# A nanobody against a DUF2019 domain protein

A glutamate lies beside hydrophobic side chains on a largely helical face of the target, a DUF2019 domain-containing protein from Paenibacillus. The binder modelled against this face is a nanobody.

Target sequence: MIGVVDLFKKIDLDTRFIKACVNHGDGTESGNFKKANKAANQIYDVVTELKNQNNLQYLVQFLQHENDSVKLWSAGYLLNLQPEIALSALQTIMGRPKSLVSFSAEVTFSEWQKGTLKMYFKD

Starting nanobody: DVQLQESGGGLVQAGGSLRLSCAASGSLSSFASVGWWRQAPGKEREFVARIRDDGRIDLADSVKGRFTISIDSAENTLALQMNRLKPEDTAVYYCFAFRRNAYWGQGTQVTVSS

Structure prediction before any mutation:
Amino acid sequence: MIGVVDLFKKIDLDTRFIKACVNHGDGTESGNFKKANKAANQIYDVVTELKNQNNLQYLVQFLQHENDSVKLWSAGYLLNLQPEIALSALQTIMGRPKSLVSFSAEVTFSEWQKGTLKMYFKD
Amino acid sequence: DVQLQESGGGLVQAGGSLRLSCAASGSLSSFASVGWWRQAPGKEREFVARIRDDGRIDLADSVKGRFTISIDSAENTLALQMNRLKPEDTAVYYCFAFRRNAYWGQGTQVTVSS
Repeated sequence: MIGVVDLFKKIDLDTRFIKACVNHGDGTESGNFKKANKAANQIYDVVTELKNQNNLQYLVQFLQHENDSVKLWSAGYLLNLQPEIALSALQTIMGRPKSLVSFSAEVTFSEWQKGTLKMYFKD
Repeated sequence: DVQLQESGGGLVQAGGSLRLSCAASGSLSSFASVGWWRQAPGKEREFVARIRDDGRIDLADSVKGRFTISIDSAENTLALQMNRLKPEDTAVYYCFAFRRNAYWGQGTQVTVSS
């Protein structure tokens, strides 16, 4: 049974991650690099908490999220653990041309294919 | 903060050369890779070249032997030397730097007339 404190922690993690990914996507699309960088730091904080709990799999639920930036950040972190579903999410985002988020998905896919991302996701 | 700015685009006749530069506000050595993508009017975005943090260089087959990618550490700039340019190289060229996600410049136009 999930207690009240554990449910509150889940809602807090989901809210922080989703909000930060959305803000990062908005900052990227508008050229507001300060907003994007602040959001990236907030994403790193959530992911660090998940890694400390050995629970990076928690992000799998976000691969189906309606917001493409939430999908993109989730897929990027999941490439080593769940490459098939992470790549599928990236390919969905890549089909949306004329967006910097979709372009970032193309680069993420390309960097993973060349082995660059595997090294970064082991840290 | 990471900010990228391209320069060096322009109009050139086929067979000519151009050198693109990308100035970065953050250290280029801190990224997993840095490089160039391009998009021609009405076409899909296309990988051009990258330098990885271990020094390995990747070039698209369409530019091998004509394009050279390099980093000037002292100036913290990424360069793309483009020789023997063809009309097919006409595109907007984008600088990128990759760390967990991509950082982009605004792009610089290269037009190769026949």

That glutamate is target E111. Numbering runs sequentially along each chain, without an antibody scheme, and substitutions always belong to the binder. All structures and effects here are computed, and none has been confirmed by experiment. Each variant is made from the working design, the best so far, and replaces it only if predicted to bind better.

## 1. F31L, F98R and R99F

True or false: a variant with F31L, F98R and R99F is predicted to outperform the working design.

False, it falls far behind, with no reliable modelled pose. Beforehand, F31 in CDR1 has no steady contact, while in CDR3 R99 grazes target Y44 and F98 rests on target V107, T108 and E111. Losing that ring may be costly, but the substitutions are not separated here.

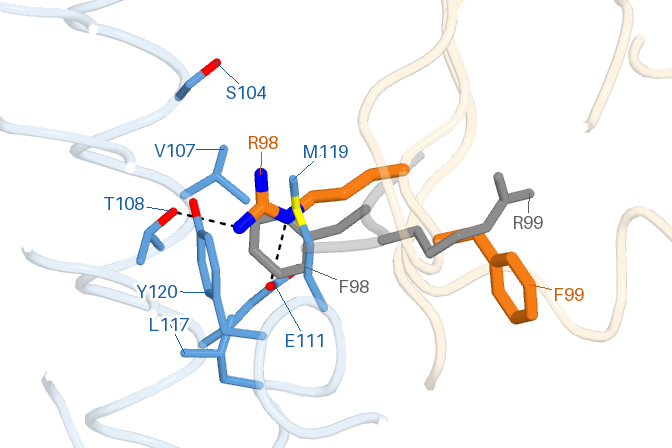
F98R and R99F near target V107, T108, E111 and Y120, with old side chains gray, new ones orange and target residues blue. Here and below, any dashes link polar atoms that lie close in one sampled model; the text counts only contacts that most of the models share.

## 2. R100K

Is R100K expected to make the binder stickier?

No, less sticky. R100 in CDR3 lies against target Y77 and forms a salt bridge with target D123, despite the like charge of target K51 nearby. Lysine keeps the Y77 contact and hydrogen-bonds to the backbone of target Y120, but loses the bridge. Positive charge alone seems insufficient.

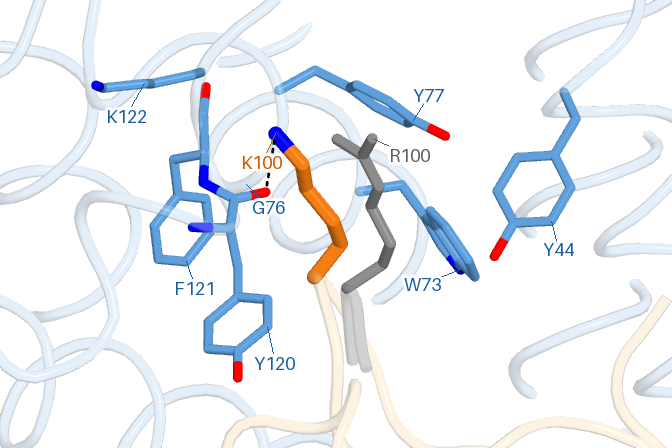
R100K beside target Y77 and Y120.

## 3. S30G, S33D and R99G

Can you say whether the modelled binder attaches better after S30G, S33D and R99G?

It attaches far less well, and its placement becomes uncertain. S30 in CDR1 and R99 have little contact to lose, but S33, also in CDR1, hydrogen-bonds to target E111. Aspartate could repel that glutamate, and the glycines could loosen both loops. Either might contribute.

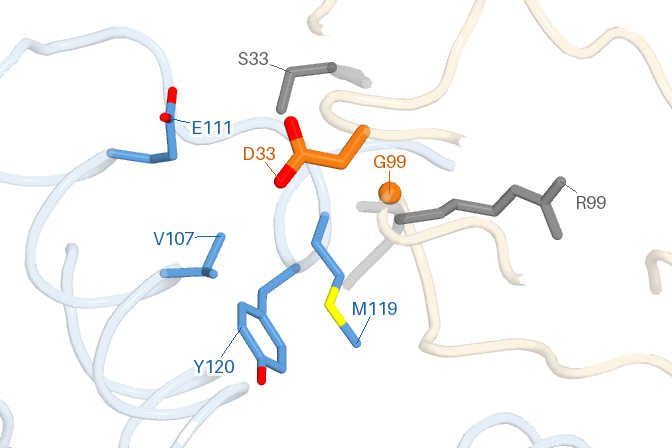
S33D and R99G near target E111 and Y120.

## 4. D58V

Would D58V make predicted binding worse or better?

Worse. D58 in CDR2 only brushes target K114, and valine finds no steady partner. The hydrogen bond from binder S33 to target E111 also disappears. The acid may help position the binder through its attraction to the lysine.

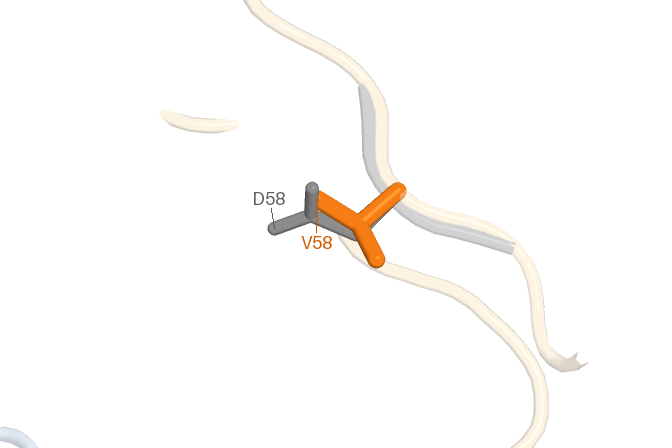
D58V, with the old binder laid onto the new pose and no target residue close enough to draw.

## 5. F96I

True or false: the F96I variant is predicted to outperform the working design.

False, it does much worse and yields no trustworthy pose. F96, at the base of CDR3, presses on target V107. Isoleucine is also hydrophobic, but smaller and branched, so the size and flat shape of the ring probably matter.

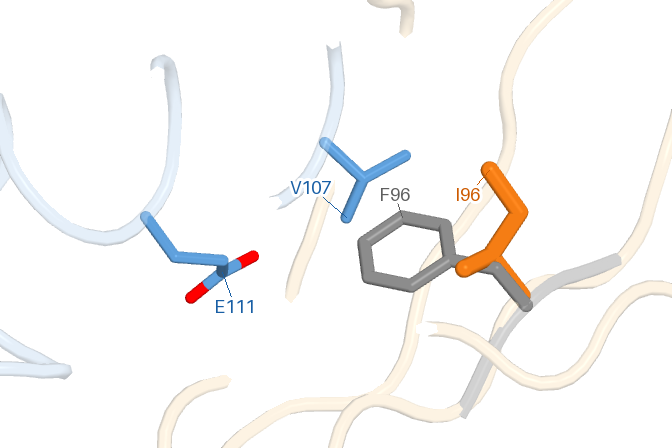
F96I near target V107 and E111, with the variant laid onto the earlier design's pose.

## 6. F31E

Does F31E make the binder stickier in the model?

No, less sticky. F31 has no lasting target contact, and glutamate merely skims target Y120. These contacts do not explain the decline, though the ring might support the shape of CDR1.

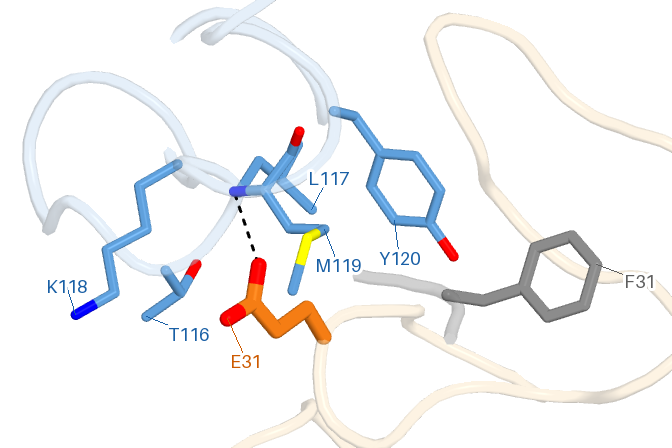
F31E near target M119 and Y120, with the old binder laid onto the new pose.

## 7. R100M

After R100M, is the binder predicted to attach better than before?

No, less well. Methionine lies against target G76 and Y77 and escapes repulsion from target K51, but cannot form a salt bridge with target D123. Contacts shift elsewhere too: binder R99 and Y103 gain packing, binder Q3, W37 and R50 lose some, and binder R52 approaches the like charge of target K114. As with lysine, keeping the Y77 contact does not appear to be enough.

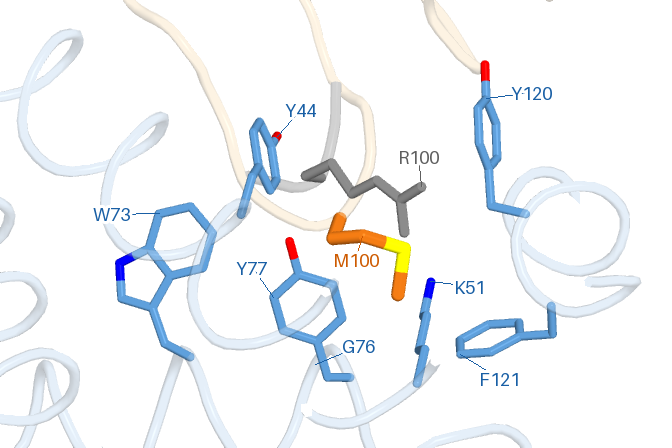
R100M among target K51, G76 and Y77.

## 8. D58S, F96I and F98Y

Would D58S, F96I and F98Y together make computed binding worse or better?

Far worse, with no dependable pose. The variant removes the acid near target K114 and alters both rings on target V107. F96I alone already causes a large loss, so little can be learned about serine at 58 or tyrosine at 98.

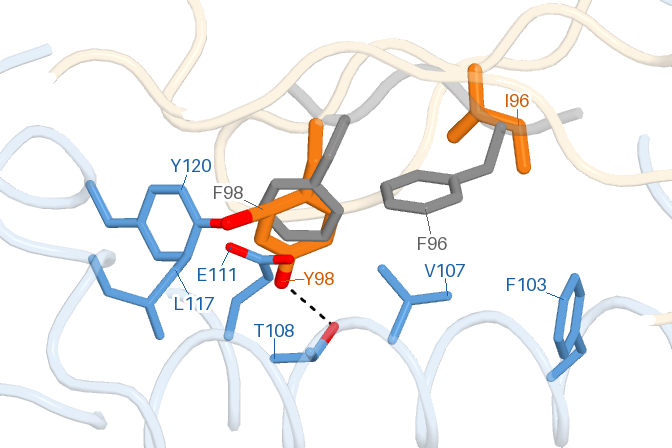
F96I and F98Y near target V107, T108 and E111.

## 9. R99F

True or false: the R99F variant is predicted to outperform the working design.

True, and it becomes the working design. Where arginine hardly reaches target Y44, phenylalanine settles against target Y120. Binder D1 also gains packing on target N37, and binder R100 hydrogen-bonds to the Y120 backbone. A ring plausibly suits this aromatic patch better than a flexible, charged chain. The loss in variant 1 therefore seems to involve the accompanying substitutions.

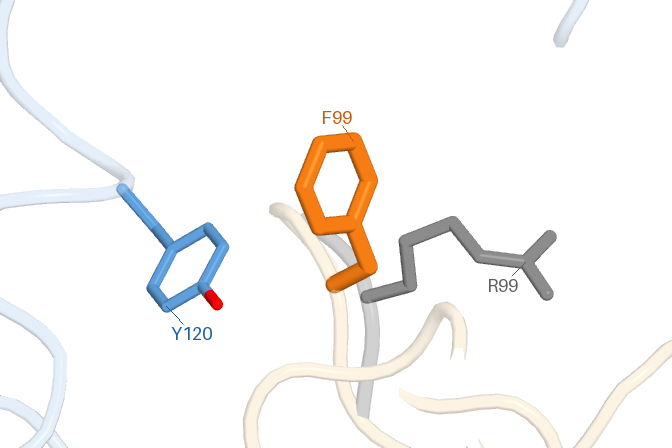
R99F beside target Y120.

## 10. F98L, F99Y and R100D

Are F98L, F99Y and R100D expected to make the binder stickier?

No, far less sticky, and the model cannot place it with confidence. The substitutions shrink the side chain on target V107, T108, E111 and L117, add a hydroxyl to the ring on target Y120, and reverse the charge beside target Y77. Their individual costs are unknown.

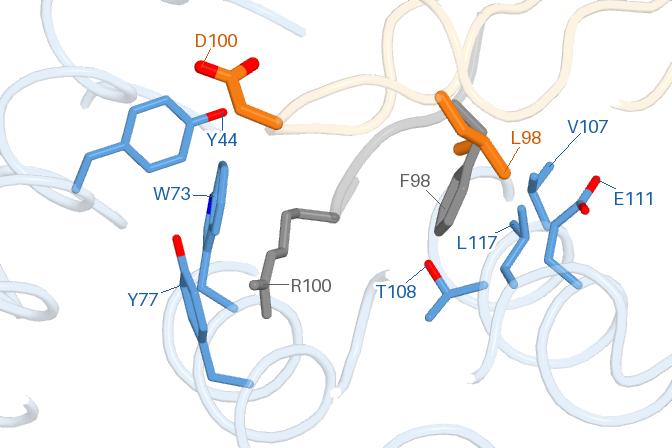
F98L and R100D near target Y77, V107 and E111, with the variant laid onto the earlier design's pose.

## 11. Y103F

Can you say whether the modelled binder attaches better after Y103F?

Yes, it attaches better, and the substitution is kept. Y103, at the end of CDR3, makes only glancing contact with target N37 and Y44. Phenylalanine packs against target A40, and binder D1 gains a hydrogen bond to target N41. Removing the hydroxyl probably lets the ring sit more comfortably on the small, nonpolar alanine.

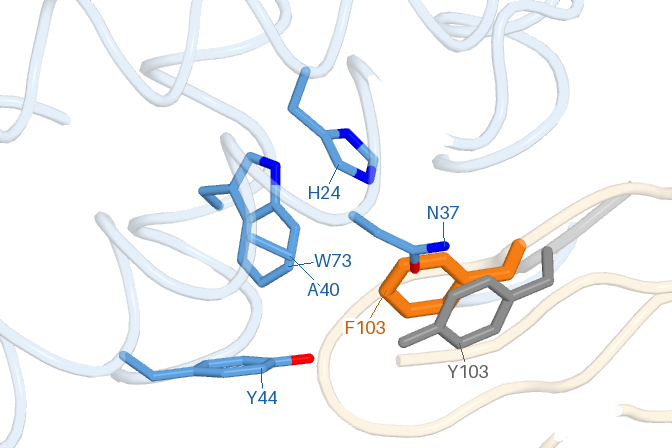
Y103F near target N37, A40 and Y44.

## 12. R50E, D53V and R56L

Would R50E, D53V and R56L, all in CDR2, make predicted binding worse or better?

Better, and all three are carried forward. R50 gives up a hydrogen bond to target S110 and a salt bridge with target E111. Its replacement, E50, sits near that like charge but pairs with target K114, as binder D58 now does too. V53 keeps the packing on target Y120 while losing aspartate's bridge to target K122. L56 has no steady contact, where arginine grazed K114.

Binder A32 and F99 also gain packing, on target F121 and Y44 respectively. A less positive CDR2 may suit K114, but no substitution can take the credit from this variant alone.

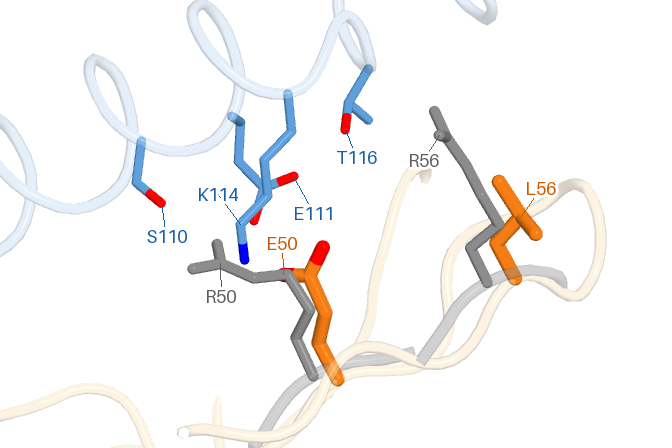
R50E and R56L near target S110, E111 and K114.

## 13. V53D

True or false: the V53D variant is predicted to outperform the working design.

False, it underperforms. Valine rests on target Y120, whereas the restored aspartate holds no steady contact. Binder R52 and F98 gain packing on target K114 and V107 respectively, without making up the loss. This reversal isolates a benefit of valine in the current background, probably from its nonpolar contact with the ring.

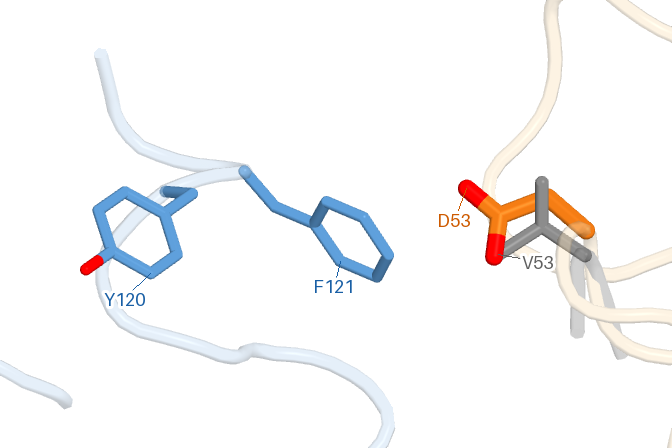
V53D near target Y120 and F121.

## 14. F98K

Does F98K make the binder stickier in the model?

No, far less sticky, leaving no convincing pose. F98 here covers target T108, E111 and L117. Lysine could in principle pair with the glutamate, but the result suggests that this partly hydrophobic spot needs the broad face of a ring.

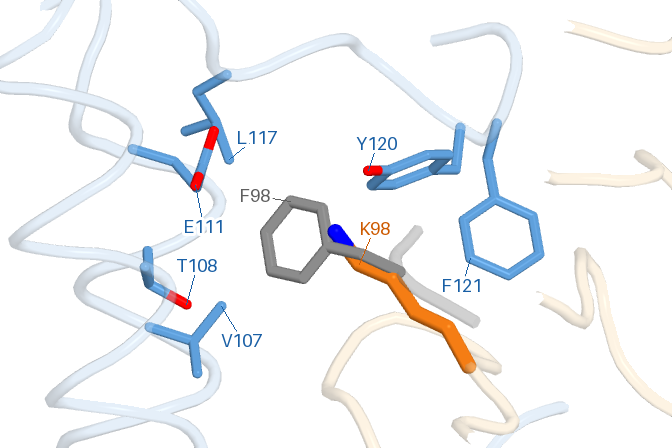
F98K among target T108, E111 and L117.

## 15. R52P, V53L and F98V

After R52P, V53L and F98V, is the binder predicted to attach better than before?

No, much less well, and its position is unresolved. Proline cannot reproduce the hydrogen bond from R52 in CDR2 to the backbone of target K114. Leucine adds bulk at target Y120, and valine removes the ring over target T108 and L117. Every variant lacking F98 has fared badly, though any of these substitutions could contribute.

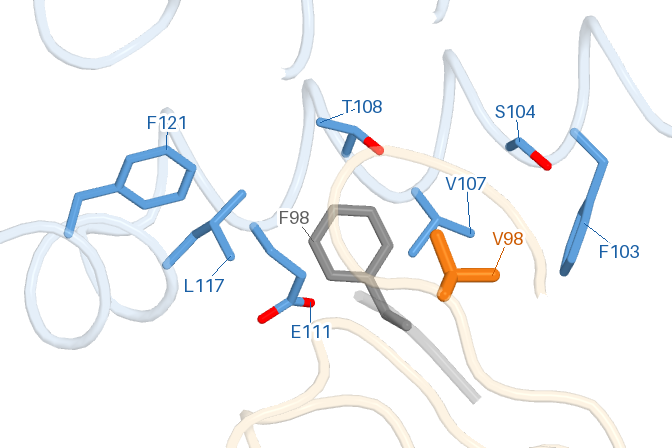
F98V near target T108, E111 and L117.

## 16. F103Y

Would F103Y make computed binding worse or better?

Far worse. Tyrosine retains the contact with target A40 and adds target N37, while binder R45 and F98 gain packing. However, binder D1, Q3 and A32 lose their packing on target N37, F33 and F121 respectively. The hydroxyl may disturb how the binder sits, which agrees with the preference seen in variant 11.

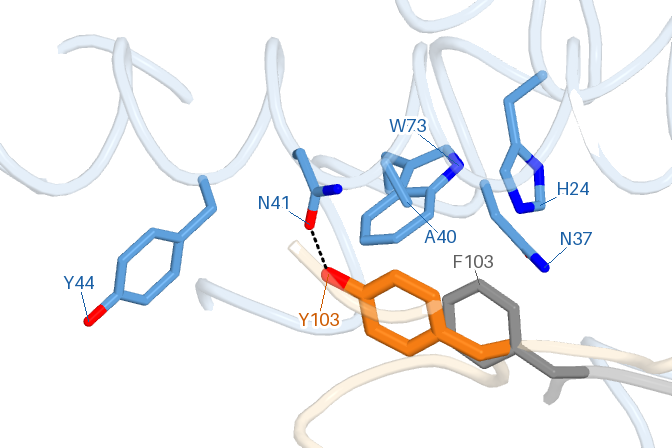
F103Y near target N37, A40 and N41.

## 17. R100F

True or false: the R100F variant is predicted to outperform the working design.

False, it trails by a wide margin and has no credible pose. R100 now lies against target Y77 and F121 and forms a salt bridge with target D123. Despite the aromatic neighbours, phenylalanine is a poor replacement, perhaps because it lacks arginine's reach and charged tip.

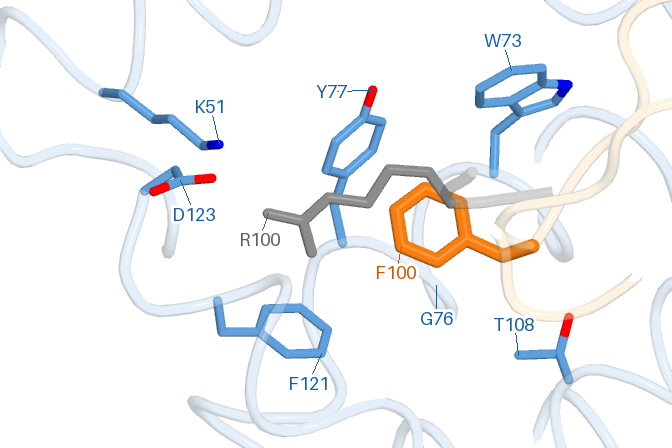
R100F among target Y77, F121 and D123.

## 18. R52E

Is R52E expected to make the binder stickier?

No, far less sticky. Glutamate trades arginine's hydrogen bond to the backbone of target K114 for a salt bridge with its side chain, and binder F98 gains packing on target V107. But the new acid also approaches target E111. With binder E50 and D58 already around the lysine, negative charge may become too crowded.

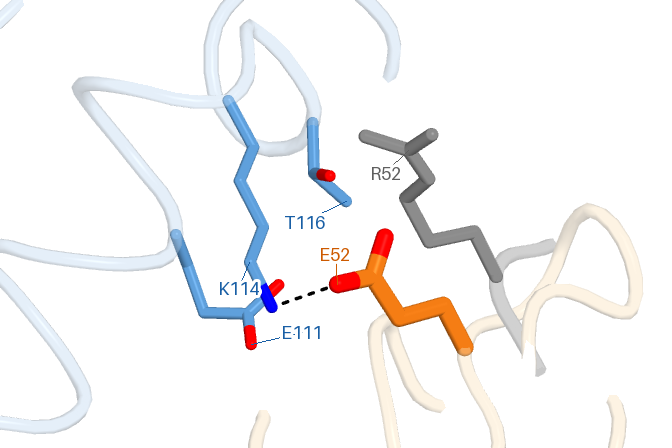
R52E near target E111 and K114.

## 19. S33A

Can you say whether the modelled binder attaches better after S33A?

It attaches far less well. Alanine lacks the hydroxyl that hydrogen-bonds to target E111 and makes no steady contact. The pose shifts, and binder D1 loses its packing on target N37. This small polar link appears to help hold the whole binder in place.

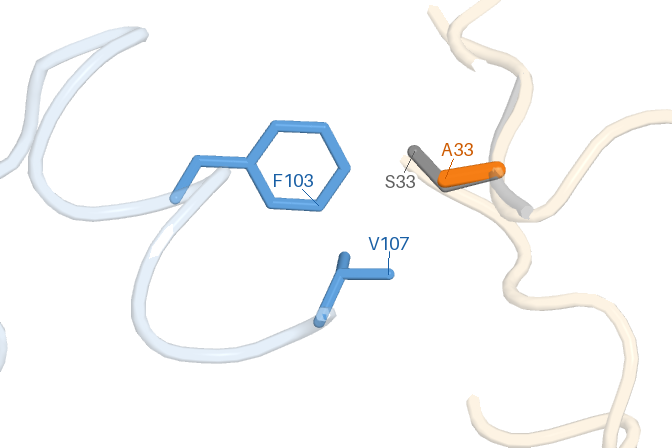
S33A with target F103 and V107, the old binder laid onto the new pose.

## What this target asks of a binder

The best design is variant 12, which carries R50E, D53V, R56L, R99F and Y103F. It is predicted to bind far better than the starting nanobody, with a confidently modelled interface.

Final nanobody: DVQLQESGGGLVQAGGSLRLSCAASGSLSSFASVGWWRQAPGKEREFVAEIRVDGLIDLADSVKGRFTISIDSAENTLALQMNRLKPEDTAVYYCFAFFRNAFWGQGTQVTVSS

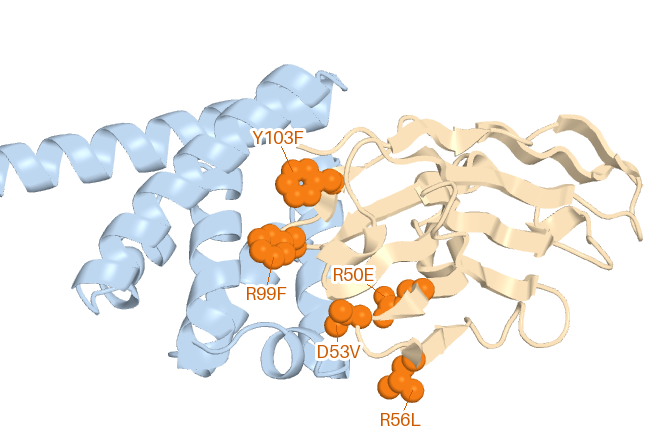
The whole final complex, with the target pale blue, the binder pale orange and side chains that differ from the start as orange spheres.

The predictions favor an aromatic CDR3, with phenylalanine at binder position 96 against target V107, at 98 over target T108, E111 and L117, at 99 against target Y44 and F121, and at 103 on target A40. In CDR2, they prefer valine to aspartate at 53, beside target Y120. Binder W37, R45 and W104 add framework packing on target F103, though they are never varied.

The favored polar contacts are specific. Binder S33 offers a hydroxyl to target E111, R52 reaches the backbone of target K114, and R100 combines packing on target Y77 with a salt bridge to target D123. Binder E50 and D58 pair with the K114 side chain, although the separate value of E50, like that of L56, remains untested.

The predictions weigh against replacing the rings at binder positions 31, 96 and 98, adding a hydroxyl at 103, or removing the one at 33. They also disfavor valine at 58, glutamate at 52, and lysine, methionine or phenylalanine in place of R100.